The target was the omega subunit of bacterial DNA-directed RNA polymerase, a small protein that helps the enzyme assemble. The site on it was mostly helical, with aromatic and aliphatic side chains bordered by charged ones.

Target sequence: MARITVEDCLARIGDDNRFALVHLAVERIRQHRNGEPFLVEGKNKEIVMTLREIAAGKVSFDNIFDLPEQRRAQQEAEAAAATETEPENGEEAA

Starting nanobody sequence: EVQLLESGGGEVQPGGSLRLSCAASGFTISSYLVSWYRQAPGKQREWVSTIDEGGLTIYAESVKGRFTISRDNAKNTLYLQMSSLRAEDTAVYYCATRKSTYEGGRLIVGKPYWGQGTLVTVKP

Backbone model:
Amino acid sequence: MARITVEDCLARIGDDNRFALVHLAVERIRQHRNGEPFLVEGKNKEIVMTLREIAAGKVSFDNIFDLPEQRRAQQEAEAAAATETEPENGEEAA
Amino acid sequence: EVQLLESGGGEVQPGGSLRLSCAASGFTISSYLVSWYRQAPGKQREWVSTIDEGGLTIYAESVKGRFTISRDNAKNTLYLQMSSLRAEDTAVYYCATRKSTYEGGRLIVGKPYWGQGTLVTVKP
């Protein structure tokens, strides 16, 4: 998988946001350190994974503070669909 | 008013060390995200390192393990300890901050405040 760069983020969020990107990345890193999962696959270091989330459009200035609730709602919908016919076992906190 | 003043630049041999300082006035450095950037001749200014309000530090991959960002809250001063310097580290180094606010669930990032820069030259 090709490594994501600051330029890939700027293509998504605009070149005028080159220096604001650090603020967005720091807020997302705080969320990851408090337990929020990465929204992209890979084994990159923390900052690179965060930049990949931004470049993919999954993290933005507009949604950064809504992401934990959106993640929770998505996981609940997927769990409900997946457990329609299965016996109940303990839930895993991720 | 917000002002940032870098110092500590100079000439150094490869493998050498320097400590850069950034004296802040007009705001409390521990209450804002503050960063180091650098700009080599003919290149775009690139991010080097950041320390946030809580002391979280992050580094560009090119400097990780060689540079250390820190601050002294009593002196209202940001530092960059550079070691194992290489020719490609030659640049003007800037400290920077931006005020940000959170309104309606959105992150609003204001205009940047930059220092005037300090030159680091690593001889070939």

The nanobody's CDR1 and CDR2 loops met the target between His23 and Arg33, its framework covered target Phe19, and CDR3 reached across to target Phe61 and Phe65. Numbering is sequential along each chain and follows no antibody scheme. Every structure and verdict here came from computed predictions of the interface, with no affinity measured.

## Design 1: V109K

The CDR3 substitution V109K was predicted to diminish binding relative to the starting nanobody. Binder Val109 had nestled against target Ala20, His23 and Phe61. The lysine variant could not be placed reliably, but a long, charged side chain was probably a poor match for that largely nonpolar patch.

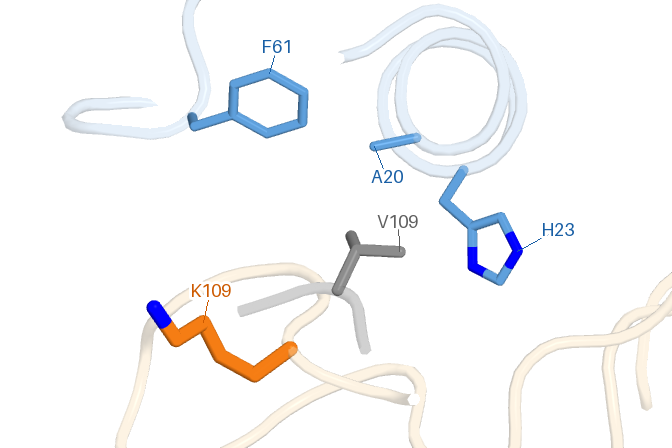
V109K is shown with the old side chain in gray, the new one in orange, and target Ala20, His23 and Phe61 in blue. Dashes in these pictures mark polar contacts in a single prediction; only those that persist from model to model count as bonds in the text.

## Design 2: V109I

At the same position, V109I made no appreciable difference in silico and was not kept. Isoleucine preserves valine's branched, hydrophobic character, which may have suited target Ala20, His23 and Phe61 equally well, although its own contacts remained uncertain.

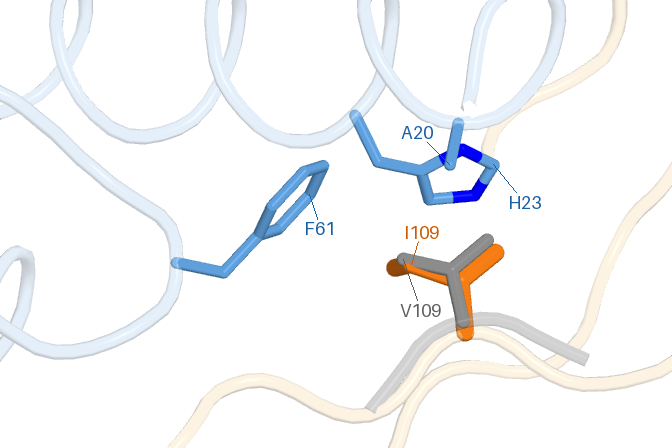
V109I appears beside target Ala20, His23 and Phe61.

## Design 3: L56Q and V109M

Pairing L56Q in CDR2 with V109M in CDR3 was expected to hurt. Binder Leu56 had leaned on target Arg33, and glutamine made that position more polar, while methionine replaced the compact Val109 with a longer, flexible chain. Either could have been responsible, and no dependable structure emerged.

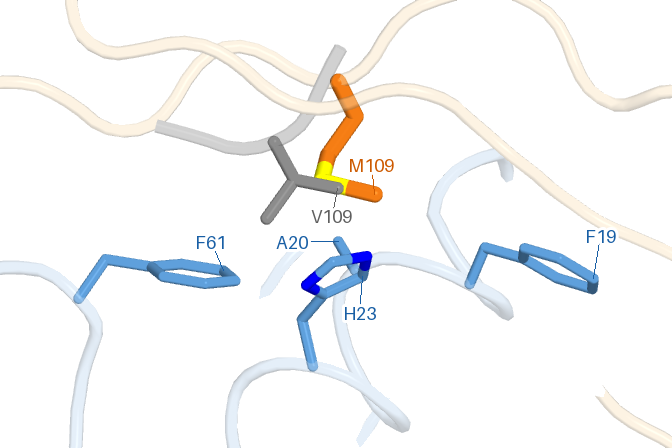
V109M is drawn with target Phe19, Ala20, His23 and Phe61.

## Design 4: L56V and T57I

The adjacent CDR2 substitutions L56V and T57I left predicted binding about level, so the starting nanobody remained the current lead. Binder Leu56 had rested against target Arg33, which Thr57 only grazed. The new geometry was unresolved, but a smaller hydrophobic residue at 56 seemed tolerable in this pairing.

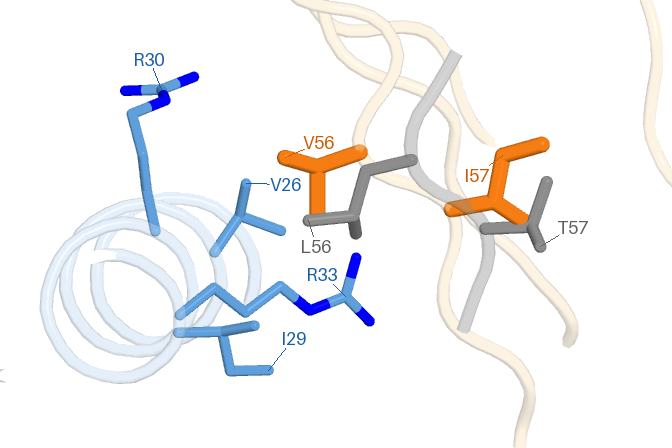
L56V and T57I are shown with target Val26, Ile29, Arg30 and Arg33.

## Design 5: R106Y

With R106Y in CDR3, the nanobody underperformed in silico. Binder Arg106 had lain against target Asp62 and formed a salt bridge with it. Tyrosine has no positive charge to offer that carboxylate, a likely explanation even without a trustworthy model of the new complex.

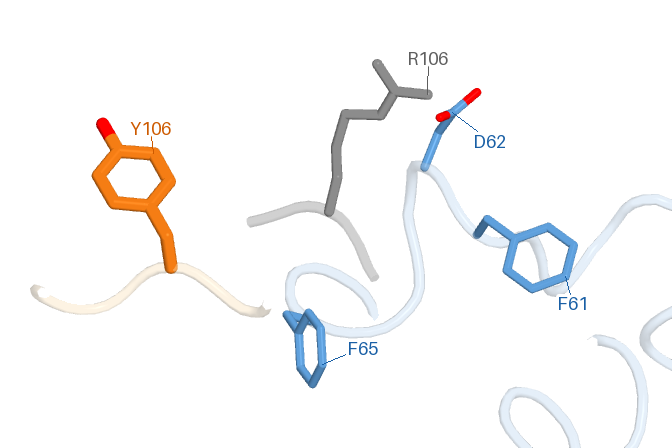
R106Y is overlaid on the earlier design's pose, with target Phe61, Asp62 and Phe65.

## Design 6: R106Y and L107M

Combining R106Y with its CDR3 neighbor L107M was also predicted to diminish binding. Binder Leu107 had sat among target Leu24, Phe61, Ile64 and Phe65, its backbone hydrogen-bonded to that of Phe61. Methionine's placement was unclear, and because R106Y had underperformed alone, the loss could not be pinned on L107M.

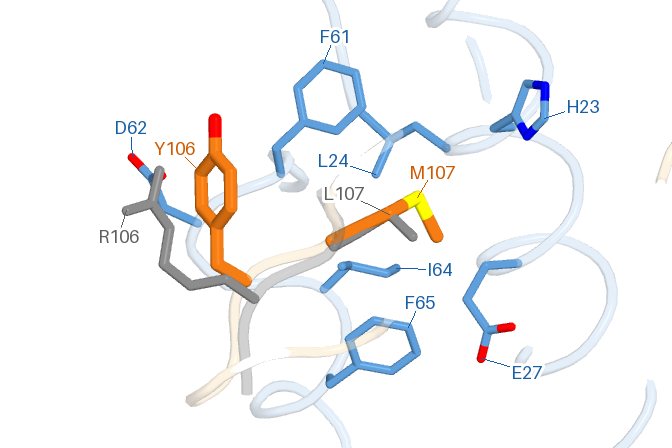
R106Y and L107M appear with target residues including Leu24, Phe61, Asp62, Ile64 and Phe65.

## Design 7: I58V

The design carrying I58V in CDR2 outperformed the starting nanobody in silico and became the current lead. Binder Ile58 had touched target Val26 and Ile29, whereas valine met Ile29 and Ile47. The binder's framework Trp47 also gained contact with target Ile47, suggesting that trimming one carbon let these hydrophobic surfaces settle together more comfortably.

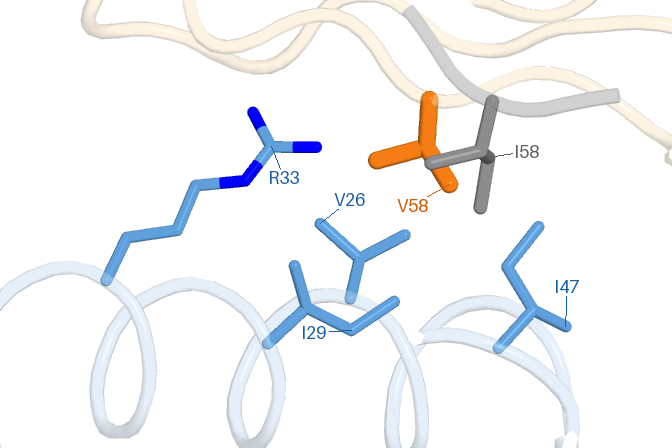
I58V is drawn with target Val26, Ile29, Arg33 and Ile47.

## Design 8: L33S and R106H

Together, L33S in CDR1 and R106H in CDR3 were expected to hurt badly. Binder Leu33 had covered target His23 and Val26, and Arg106 had paired with target Asp62. No reliable arrangement was found. Serine plausibly gave up hydrophobic contact and the mostly neutral histidine a salt bridge, but their shares could not be separated.

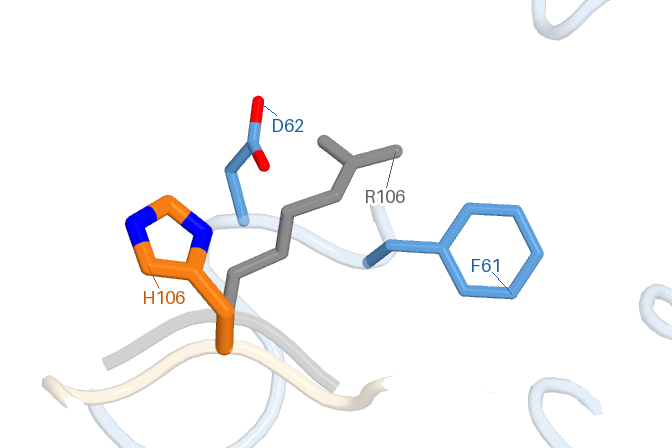
R106H is shown near target Phe61 and Asp62.

## Design 9: Y102R

Y102R, in CDR3, was predicted to boost binding and joined I58V in the current lead. Arginine lay against target Phe65, as tyrosine had. The gains appeared nearby: binder Gly105 formed backbone hydrogen bonds with target Ile64 and Phe65, and binder Leu107 reached target His23. The benefit may therefore have come from better seating of the whole loop.

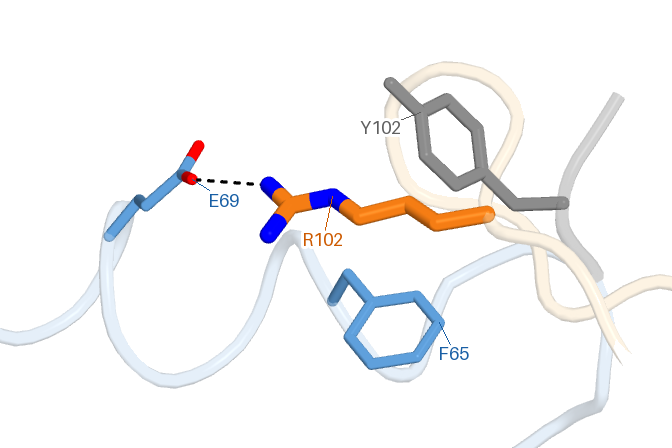
Y102R appears with target Phe65 and Glu69.

## Design 10: G105D

The CDR3 substitution G105D underperformed the current lead in silico. The backbone hydrogen bonds to target Ile64 and Phe65 survived, but the new aspartate pressed against target Asp66. Repulsion between the negative charges was the likely cost.

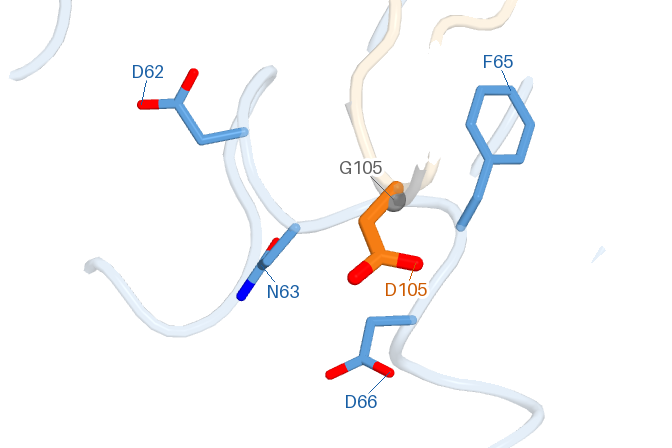
G105D is drawn with target Asp62, Asn63, Phe65 and Asp66.

## Design 11: T50M

In CDR2, T50M was expected to hurt. Both threonine and methionine contacted target Val26, but binder Val58, which touched Val26 in the current lead, lost that contact. The longer side chain may have crowded its neighbor, and a new hydrogen bond from binder Gln44 to target Arg18 apparently did not compensate.

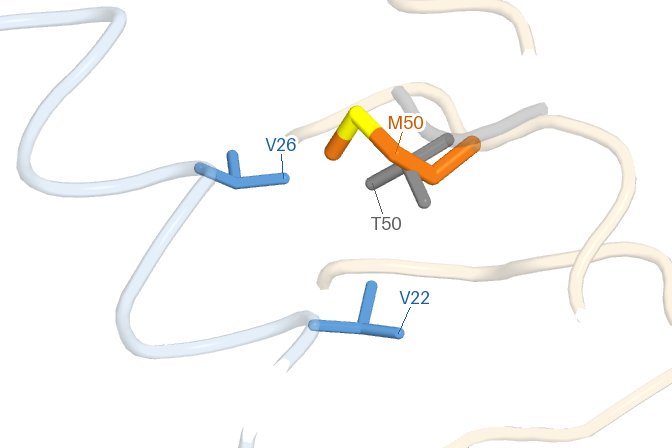
T50M is shown beside target Val22 and Val26.

## Design 12: D52Y and R98H

Predicted binding diminished sharply with D52Y in CDR2 and R98H in CDR3. Binder Asp52, originally salt-bridged to target Arg30, by now only skimmed it and Val26, while binder Arg98 rested on target Ala20 and His23. A bulky tyrosine might not have fitted, but without a credible structure neither substitution could be singled out.

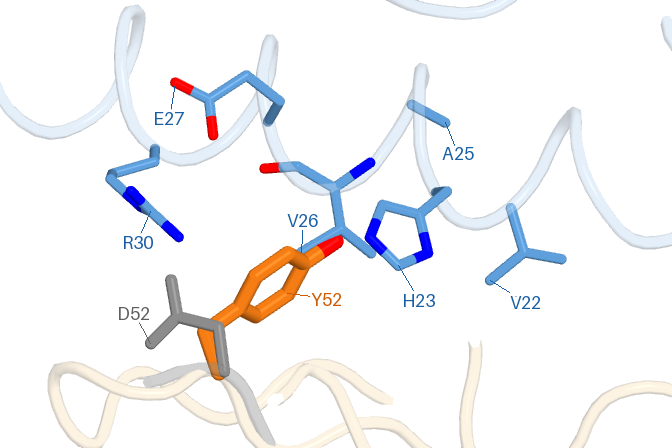
D52Y is overlaid on the earlier design's pose, with target residues including His23, Val26, Glu27 and Arg30.

## Design 13: R98N and G104E

The CDR3 pair R98N and G104E roughly matched the current lead in silico and was set aside. Binder Asn98 gave up arginine's contact with target Ala20 but hydrogen-bonded to His23. Binder Glu104 found no lasting partner, where glycine had brushed target Phe65. Elsewhere, binder Leu107 gained target Ile64, while binder Val58 lost target Val26 and binder Gly105 lost its backbone bonds. Gains and losses may have cancelled.

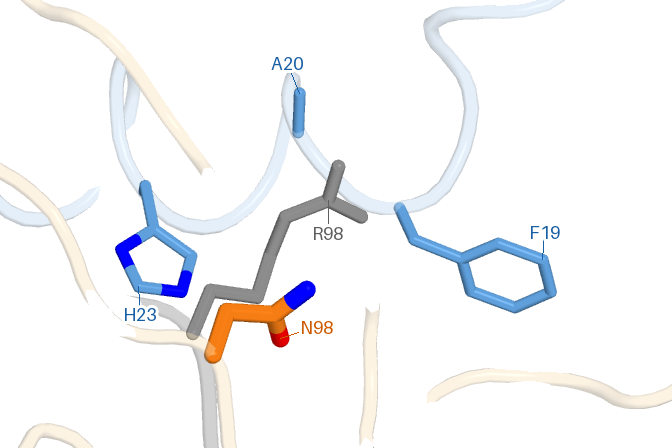
R98N appears with target Phe19, Ala20 and His23.

## Design 14: G105Y and L107E

A design with G105Y and L107E, both in CDR3, underperformed severely in silico. Binder Tyr105 touched target Phe65 but lacked glycine's backbone bonds. Glu107 kept neither leucine's contacts with target His23, Phe61 and Phe65 nor its backbone bond to Phe61. The nanobody shifted, and its Arg106 and Val109 lost their packing against target Asp62 and His23, respectively. Added bulk and a charge facing aromatic rings probably unseated the loop, though neither was tested alone.

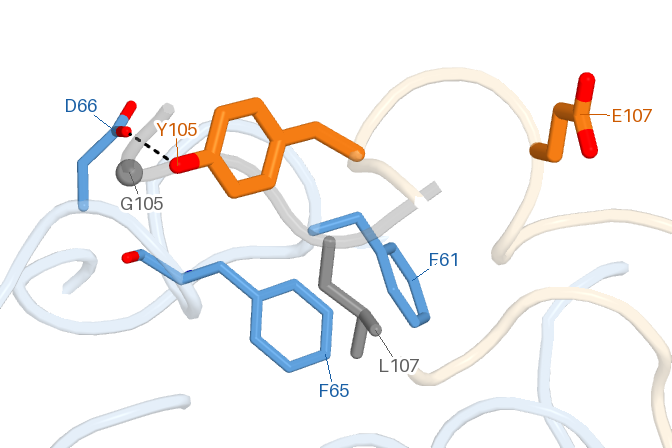
G105Y and L107E are shown with target Phe61, Phe65 and Asp66, the old binder overlaid on the new pose.

## Design 15: L56H

On its own, the CDR2 substitution L56H was predicted to diminish binding greatly. Binder Leu56 had lain along target Arg30 and Arg33, whose side chains offer nonpolar stems beneath their charged tips. A rigid, polar ring perhaps fitted those stems less well than leucine or valine, though the variant's position could not be established.

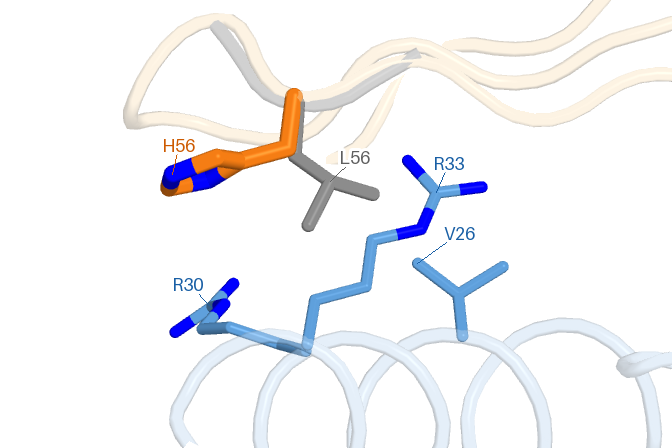
L56H is overlaid on the earlier design's pose, with target Val26, Arg30 and Arg33.

## Design 16: Y59M and R98S

Y59M in CDR2 and R98S in CDR3 were together expected to help, and both entered the current lead. Binder position 59 only grazed target Ile47 before and after. Ser98 exchanged arginine's contacts with target Ala20 and His23 for Phe19, which binder Val109 and Pro112 now also reached, and binder Trp47 gained target Met1. Removing the long arginine may have let CDR3 close around target Phe19, but the credit belonged to the pair.

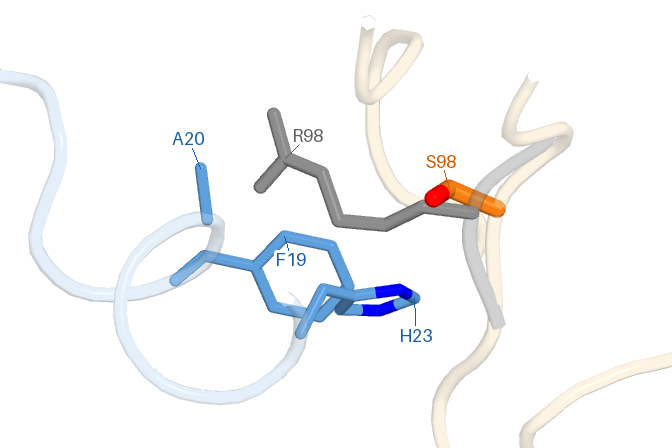
R98S is drawn with target Phe19, Ala20 and His23.

## Design 17: S98G

Predicted binding was essentially unchanged by S98G in CDR3, so serine stayed. Glycine made only glancing contact with target Phe19 and His23, and binder Trp47 let go of target Met1. Neither that contact nor serine's packing against Phe19 therefore seemed essential.

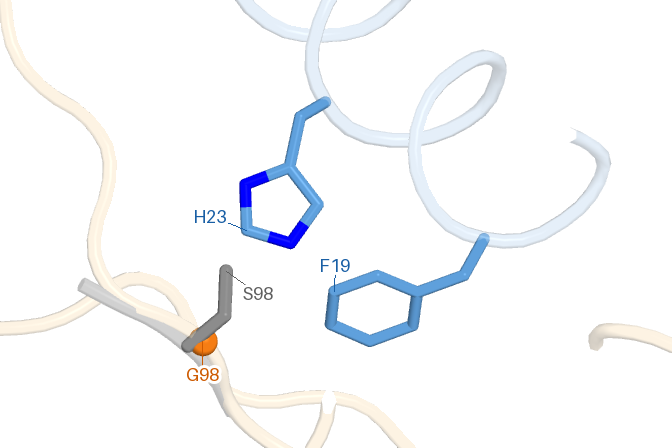
S98G appears beside target Phe19 and His23.

## Design 18: T57V

The CDR2 substitution T57V was expected neither to help nor to hurt, and was not adopted. The hydrogen bond to target Arg33 persisted, presumably because it used the binder's backbone and did not need threonine's hydroxyl. Binder Trp47 again lost target Met1 at no evident cost.

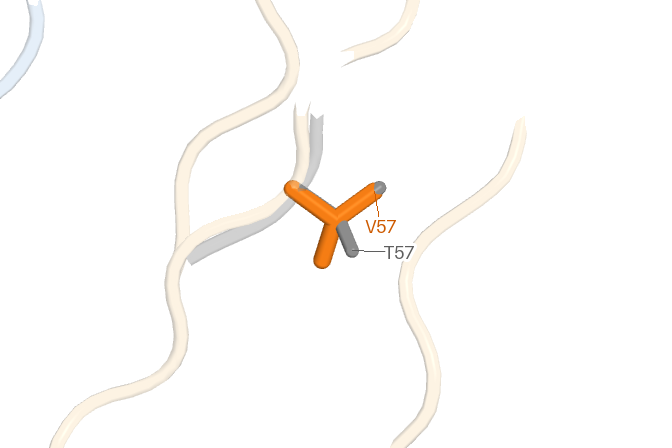
T57V is shown with no target residue close enough to be drawn.

## What the predictions favored

Design 16 was the best overall. Carrying I58V, Y59M, R98S and Y102R, it far outperformed the starting nanobody in silico, and its interface was modelled with confidence.

Final sequence: EVQLLESGGGEVQPGGSLRLSCAASGFTISSYLVSWYRQAPGKQREWVSTIDEGGLTVMAESVKGRFTISRDNAKNTLYLQMSSLRAEDTAVYYCATSKSTREGGRLIVGKPYWGQGTLVTVKP

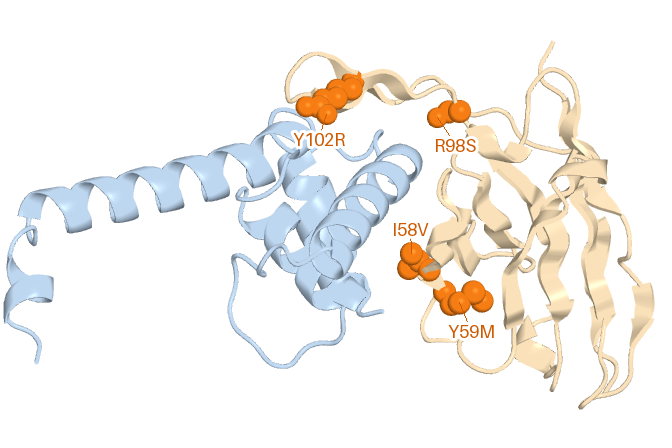
The final complex is shown with the target in pale blue, the binder in pale orange, and side chains that differ from the start as orange spheres.

The predictions favored a binder that surrounded target Phe19, here with Tyr37, Val109, Pro112 and Trp114. A branched hydrophobic residue suited binder position 109, and a small one sufficed at 98. Along the target's helix from Val22 to Arg33, the preferred surface was largely nonpolar: binder Leu33 and Trp47, compact side chains at 50 and 58, and an aliphatic one at 56.

Against target Phe61 through Phe65, the favored CDR3 had arginine at 102, glycine at 105 and leucine at 107, the latter pair bonding backbone to backbone with the target. Complementary charges completed the interface, with binder Arg106 at target Asp62 and binder Glu61 at target Lys45.

The predictions argued against lysine at binder position 109, a negative charge beside target Asp66, losing the positive charge at binder 106, methionine at 50 and especially histidine at 56. Serine at binder 33, tyrosine at 52 or 105, histidine at 98 and glutamate at 107 also looked risky, though each was seen only alongside another substitution.